User: The target is a BrnT family toxin from an Anaerolineales bacterium.

Target sequence: MEFEWDEQKAQGNILKHRIHFRQVIPAFFDPFRLEYADPEQSEERIRLIGQVQGRIVFVVYTWRGDAVRIISARKATKDEREKYNAG

Starting antibody Fv: VH: QVQLVQSGAEVKKPGASVKVSCKASGYLFLVRLIHWVRQAPGQGLEWMGRIIVVVGITKYAPRLQDRVTMTRDTSTSTVYMELSSLRSEDTAVYYCASSWEGEYYWGQGTTVTVSS VL: DVVMTQSPLSLPVTLGQPASISCKSSQSLVDSNGRNYLNWFQQRPGQSPRRLIYQASIRVPGVPDRFSGSGSGTDFTLKISRVEAEDVGVYYCLQDFYDPKLFGQGTRLEIK

In silico complex, binder last:
């Protein structure tokens, strides 16, 4: 599975959320991750709630060709962690 | 290894519908996108659309958008492509395909013949 | 829609000789990061297609190094440095930058 992103957005994500997009790649392989459509922004965008080394992250991504294009990444909110834990 | 197994050949009359299945096995949690591609006899490849398996989001080729529907059943790791209002021009081999680590894994193909 | 044009459509080649296939897009396939969304597929007789090259020039693991891709923007080339008997088949380019995804018409490679 290939990952890509806009480098300027990745730098902005570090400044805003203190997370580099590369750091959330393991969440895409979390067997307990939740994924669902992002109806408020675009039907082509997908929201992912997954775990990286005990931390729950929230990731927005899309498909570009065969690659996963990461759009934003942050720590999960309380409600998002509750969704993750409820299954 | 990812393996895609499609349903068997079908013969249809004009105006009917066909529904082809594509079951993923192997590393099922890694199968994310399923493309459908068809090939009429002696012709090239035509992309029909794709489905994002876990969320069911589809995108269709504009030429086929009015007649094609792609769905999935995550409990059986199966996707479906249904083509309605069949015409003789829809006679083709229908493939499902998924990418994994830079490679494309293709189903064995399903022959659909539309004749009166 | 984007138009993909391959040439030649038929390519007879002597074993051991080089082969070159052109694919042209009516619109640029390069993004702001310099990635070219152009793929090359091979379909051997009676088989499903397989991908040889992605992002215009990156060889899929396991594809022989006699296959190479080049080009950017609108003009792309697949080269086979020395054609072998197993290379017989039809070669397709595919753009996956715009919707719909579009294949070229195909190039039939045959041994003379």
């Amino acid at each position: 599975m290939e990952f890509e992103w806009d480098e300027q957005k990745a730098q902005g994500n570090i400044l805003k959320h203190r997370i580099h997009f590369r750091q959330v790649i393991p969440a895409f392989f979390d067997p307990f991750r939740l994924e669902y459509a992002d109806p408020e922004q675009s039907e082509e965008r997908i929201r992912l709630i997954g775990q990286v080394q005990g931390r729950i992250v929230f990731v927005v991504y899309t498909w570009r060709g065969d690659a996963v294009r990461i759009i934003s990444a942050r720590k999960a909110t309380k409600d998002e962690r509750e969704k993750y834990n409820a299954g | 290894q990812v393996q895609l197994v499609q349903s068997g050949a079908e013969v249809k009359k004009p105006g009917a519908s066909v529904k082809v299945s594509c079951k993923a096995s192997g590393y099922l949690f890694l199968v994310r996108l399923i493309h459908w591609v068809r090939q009429a006899p002696g012709q090239g490849l035509e992309w029909m659309g794709r489905i994002i398996v876990v969320v069911g989001i589809t995108k269709y080729a504009p030429r086929l958008q009015d007649r094609v529907t792609m769905t999935r059943d995550t409990s059986t790791s199966t996707v479906y492509m249904e083509l309605s209002s069949l015409r003789s021009e829809d006679t083709a081999v229908y493939y499902c395909a998924s990418s994994w680590e830079g490679e494309y894994y293709w189903g064995q193909g399903t022959t659909v013949t539309v004749s009166s | 829609d984007v138009v993909m044009t391959q040439s030649p459509l038929s390519l007879p080649v002597t074993l051991g000789q080089p082969a070159s296939i052109s694919c042209k897009s009516s619109q640029s396939l390069v993004d702001s990061n310099g990635r070219n969304y152009l793929n090359w597929f091979q379909q051997r007789p009676g088989q499903s297609p397989r991908r040889l090259i992605y992002q215009a020039s990156i060889r899929v693991p396991g594809v022989p190094d006699r296959f190479s891709g080049s080009g950017s923007g609108t003009d792309f080339t697949l080269k086979i440095s020395r054609v072998e008997a197993e290379d017989v088949g039809v070669y397709y380019c595919l753009q996956d930058f715009y919707d719909p995804k579009l294949f070229g018409q195909g190039t039939r490679l045959e041994i003379k």

Model: Every structure and outcome here is a model's prediction, plausible but untested by experiment.

User: Numbering sequentially along each chain, heavy (HC) and light (LC), take HC V54S + LC N33D. The valine rests against target E35, and the asparagine hydrogen-bonds to the backbone of target W5. Does this undermine what the starting design does well?

Model: No, it builds on it, with a large predicted gain, and becomes the current lead. HC S54 hydrogen-bonds to target E35, and LC D33 forms a salt bridge with target R69. Both give charged residues suitable partners, so either could be responsible.

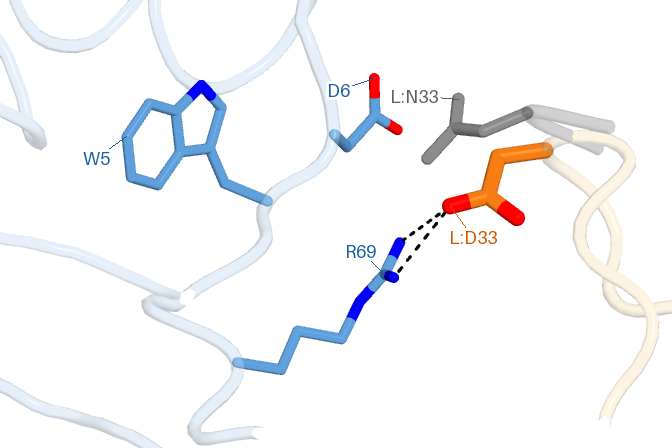
LC N33D near target W5, D6 and R69, with the old side chain gray, the new one orange and target residues blue. These views use one predicted model apiece and draw its polar contacts as dashes; the discussion ignores those that don't recur across predictions.

User: HC L33 lies against target W63, and HC Y104 contacts and hydrogen-bonds to target D66. Is HC L33G + HC Y104E an improvement or a regression?

Model: A large predicted regression, with no reliable bound pose. Glycine removes a hydrophobic side chain and glutamate could repel target D66, so both are suspects.

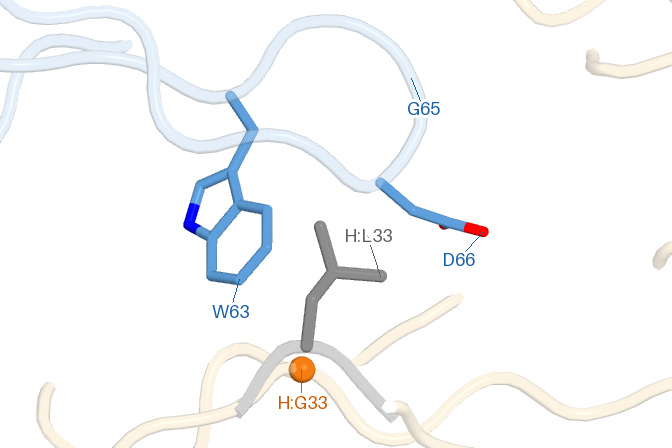
HC L33G with target W63, G65 and D66.

User: HC H35 in CDR-H1 also hydrogen-bonds to target D66. Does HC H35K cost any binding?

Model: No, predicted binding holds, and the current lead stays. Lysine makes a salt bridge with target D66, apparently an even trade for the hydrogen bond.

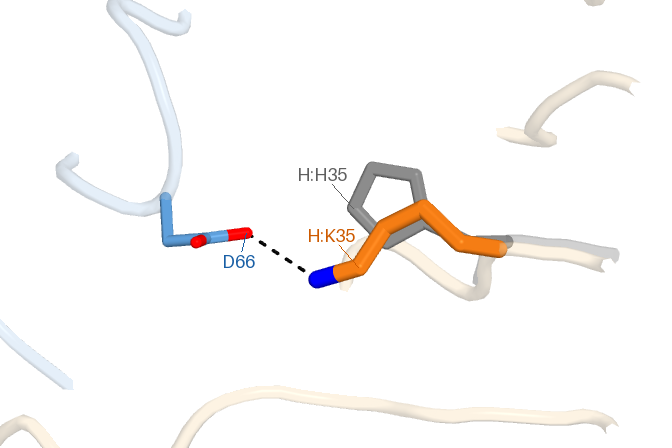
HC H35K with target D66.

User: In the current lead, HC R32 only grazes target W63, while LC D96 sits against target G65 and near D66. What does HC R32L + LC D96S do to engagement?

Model: It probably strengthens it, and this variant becomes the current lead. HC L32 just brushes target W63, and LC S96 scarcely reaches target G65. Removing a negative charge near target D66 may explain the gain, though neither change is tested alone.

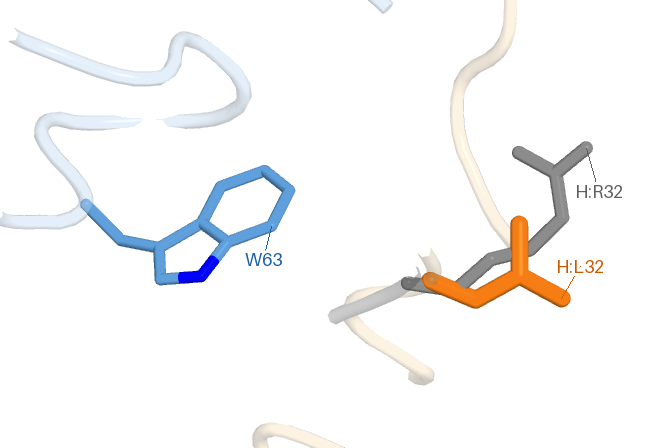
HC R32L with target W63.

User: Besides that light touch from HC L32, LC R35 contacts target E4 and forms a salt bridge with it, while sitting near the positive target R69. After HC L32I + LC R35T, how well does the antibody bind?

Model: Probably far less well. Isoleucine still skims target W63, but threonine has no lasting contact, and the HC G102 backbone loses its hydrogen bond to target E2. The missing salt bridge is the likelier cause, although isoleucine may contribute.

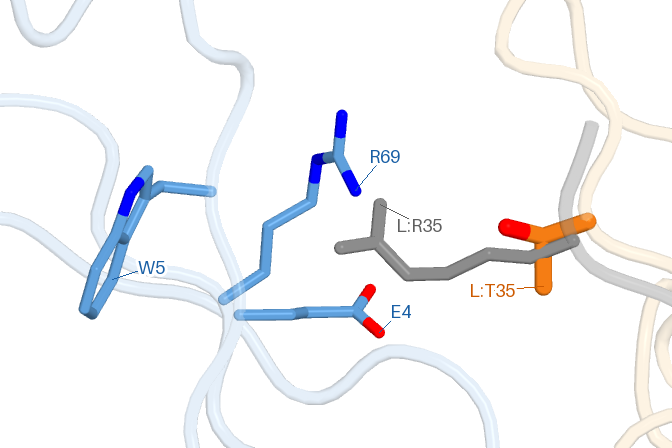
LC R35T with target E4, W5 and R69.

User: In CDR-H2, HC I52 nestles against target I46 and W63, while HC V53 makes no consistent contact. Does HC I52D + HC V53T undermine the current lead?

Model: Yes, severely, according to the prediction. Aspartate keeps contact with target W63 but not I46, threonine stays uninvolved, and HC R50 loses its salt bridge with target E44. A charge on this hydrophobic patch seems the main problem.

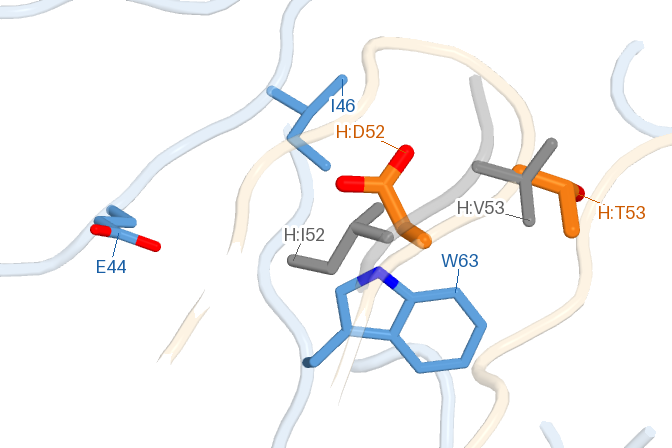
HC I52D + HC V53T with target E44, I46 and W63.

User: LC Y37 hydrogen-bonds to target E4 and leans on target R64. Is LC Y37S a step forward or back?

Model: A step back in predicted binding. Serine holds neither contact. Also lost are the LC D31 salt bridge to target R69, the close fit of LC R35 against target E4, and the HC G102 bond to target E2. The tyrosine seems to support its neighbors as well.

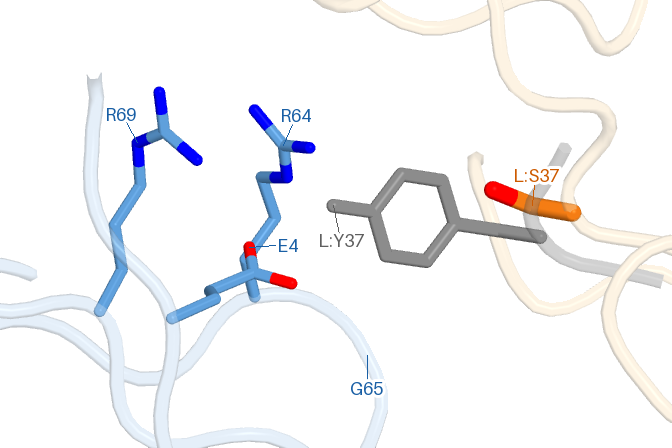
LC Y37S with target E4, R64, G65 and R69.

User: HC L33 rests on target W63, and HC T58 hardly reaches target E44. Is there a binding cost to HC L33W + HC T58V?

Model: Yes, a heavy predicted loss, and the model finds no convincing pose. Tryptophan may be too bulky for the space beside target W63, but the valine cannot be ruled out.

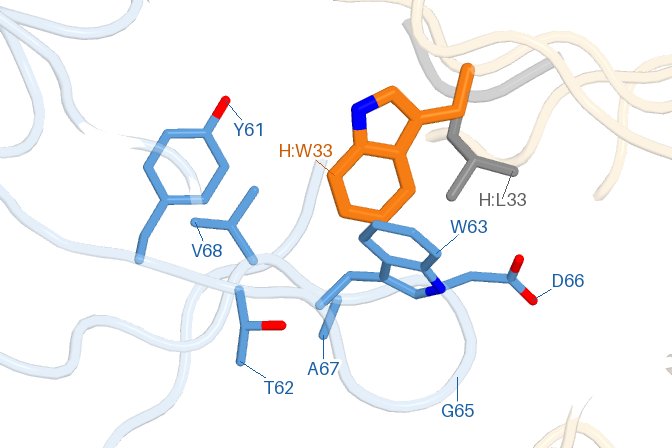
HC L33W with target Y61 through V68, including W63.

User: HC Y104 in CDR-H3 lies against target D66 and hydrogen-bonds to it. What do you expect for engagement with HC Y104R?

Model: Probably weaker engagement. Arginine forms a salt bridge with target D66, but the close packing goes, as does the HC G102 bond to target E2. A complementary charge apparently cannot replace the fit of the ring.

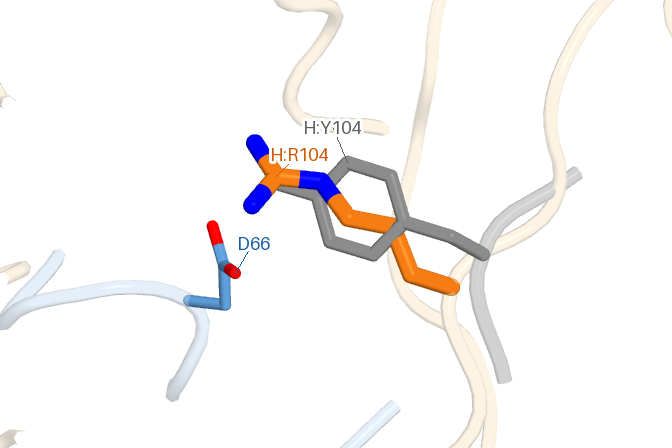
HC Y104R with target D66.

User: LC D31 forms salt bridges with target R64 and R69, though it is near the negative target E4. LC Y37 engages target E4 and R64. How well does LC D31S + LC Y37L bind?

Model: Probably much less well than the current lead. Neither new side chain keeps a stable contact. LC Q55 gains a hydrogen bond to target E2, but HC G102 loses its own, and LC R51 loses its salt bridge with target D66. Stripping two polar partners from this charged patch likely explains the drop.

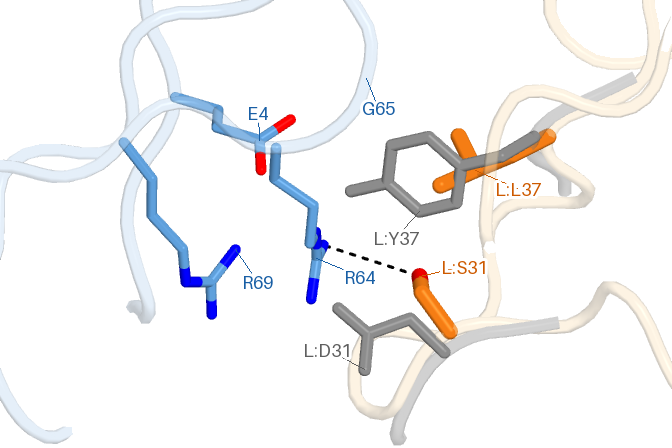
LC D31S + LC Y37L with target E4, R64, G65 and R69.

User: HC L32 grazes target W63, and HC E101 lightly touches target M1 and E2. Does HC L32F + HC E101V erode the current lead's strengths?

Model: Yes, predicted binding falls. Phenylalanine still only skims target W63, and valine brushes target M1. Such marginal contacts explain little, though the HC G102 bond to target E2 disappears again, perhaps because CDR-H3 shifts.

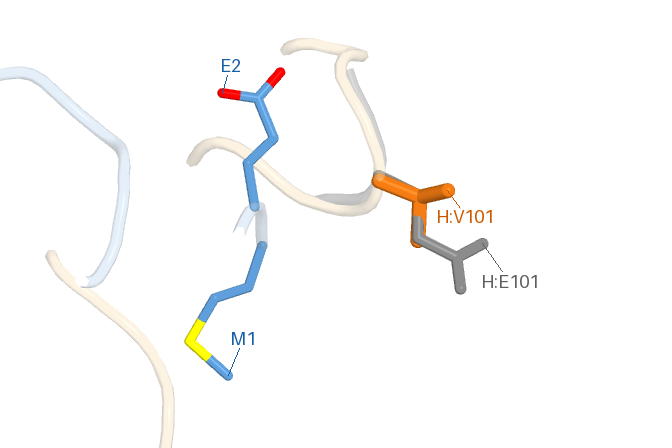
HC E101V with target M1 and E2.

User: HC L33 sits against target W63, and LC S96 just reaches target G65. Is HC L33V + LC S96G an improvement or a regression?

Model: A large regression in the model, with no dependable pose. Valine may be too short to fit against target W63, or glycine may loosen CDR-L3. This same result follows every replacement of HC L33, suggesting that leucine's shape matters, though each comes with a second change.

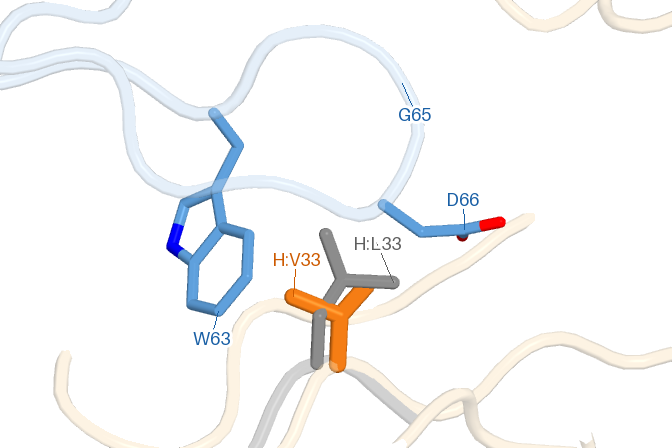
HC L33V with target W63, G65 and D66.

User: HC W100 lies across target M1 and F29. Does HC W100I sacrifice any binding?

Model: No, predicted binding is about level, and the current lead is kept. Isoleucine only brushes target M1, but HC L28 now meets target F29, and HC Y27 hydrogen-bonds to the backbone of target M1. These contacts may compensate.

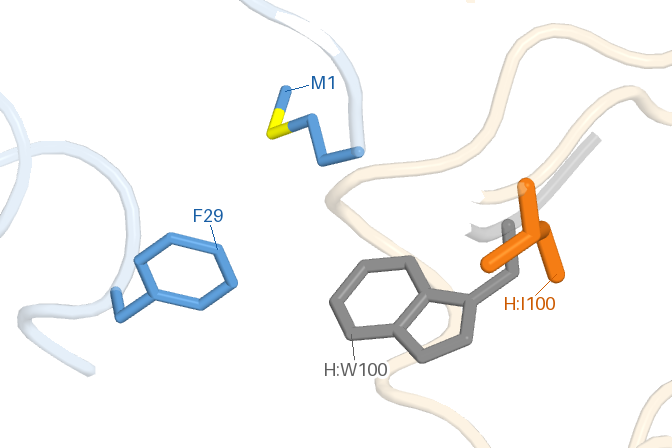
HC W100I with target M1 and F29.

User: Return to HC I52, against target I46 and W63. What is the consequence of HC I52D alone?

Model: Probably far weaker engagement. Aspartate hydrogen-bonds to target W63 but gives up the hydrophobic contacts. This change suffices for a large loss, likely because the bond cannot repay the cost of shielding a charge from water.

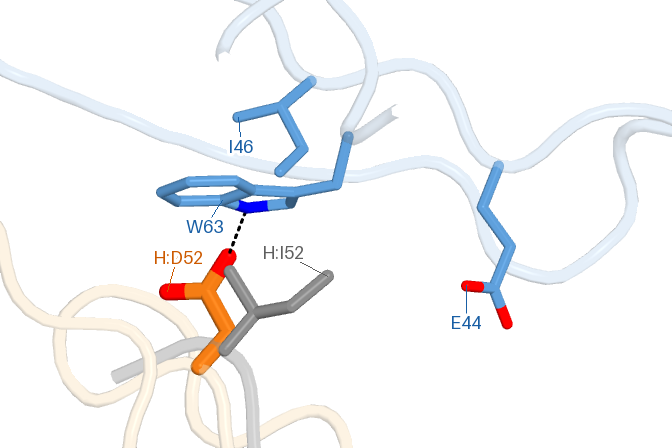
HC I52D with target E44, I46 and W63.

User: With HC I52 on that patch and HC S54 hydrogen-bonded to target E35, how does HC I52D + HC S54G bind?

Model: Probably far worse than the current lead. Aspartate touches and hydrogen-bonds to target W63, while glycine loses the bond to target E35 and only grazes it. Any added loop flexibility does not appear to rescue the aspartate.

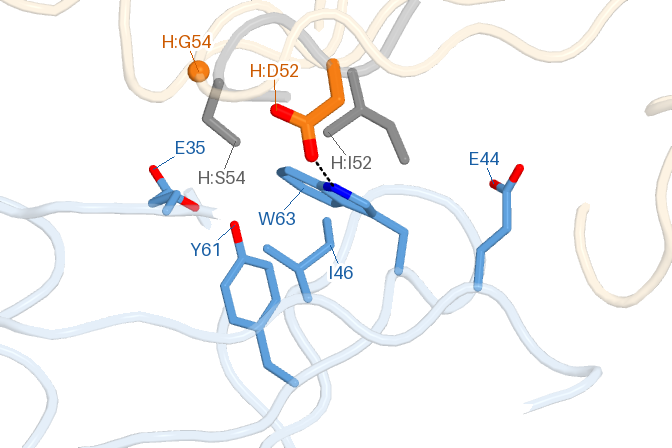
HC I52D + HC S54G with target E35, E44, I46, Y61 and W63.

User: HC L30 in CDR-H1 hydrogen-bonds through its backbone to target R33. Does HC L30W undermine the current lead?

Model: No, it improves predicted binding and becomes the current lead. Tryptophan hydrogen-bonds to the backbone of target F28 and spreads across F29, P31 and R33. HC Y27 and L28 also settle against target F29, and HC S54 gains a hydrogen bond to target Y61. A broad ring with a hydrogen-bond donor seems well matched to this surface.

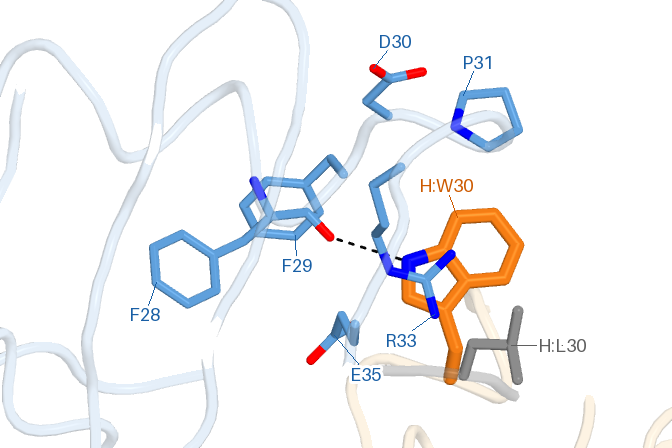
HC L30W with target F28, F29, D30, P31, R33 and E35.

User: Which design is best overall?

Model: The one carrying HC L30W + HC R32L + HC V54S + LC N33D + LC D96S. It is predicted to bind far better than the start, with a confidently modelled interface.

Final sequence: VH: QVQLVQSGAEVKKPGASVKVSCKASGYLFWVLLIHWVRQAPGQGLEWMGRIIVSVGITKYAPRLQDRVTMTRDTSTSTVYMELSSLRSEDTAVYYCASSWEGEYYWGQGTTVTVSS VL: DVVMTQSPLSLPVTLGQPASISCKSSQSLVDSDGRNYLNWFQQRPGQSPRRLIYQASIRVPGVPDRFSGSGSGTDFTLKISRVEAEDVGVYYCLQSFYDPKLFGQGTRLEIK

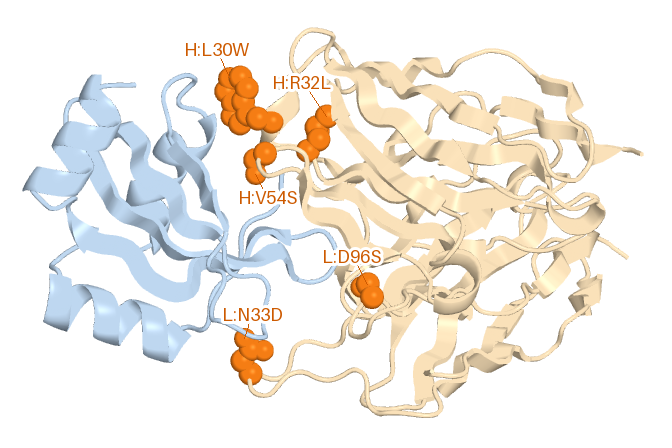
The whole final complex, with the target pale blue, the binder pale orange and side chains that differ from the start as orange spheres.

User: What does this target want from a binder?

Model: The predictions favor hydrophobic side chains on two patches: HC L33 and I52 against target W63, with the isoleucine also covering target I46, and tryptophan at HC 30 over target F29 and P31.

Elsewhere they favor matched polar partners. LC D31 and D33 meet target R69, with the former also reaching target R64. LC R35 and Y37 hold target E4, HC R50 and K59 pair with target E44, and HC S54 bonds to target E35. Target D66 suits tyrosine at HC 104, histidine or lysine at HC 35, and arginine at LC 51. HC 100 tolerates tryptophan or isoleucine.

The predictions argue against aspartate at HC 52, arginine at HC 104 and loss of LC Y37. Less certainly, they discourage resizing HC L33, removing LC R35, disturbing the HC G102 bond to target E2, or placing negative charge near target D66.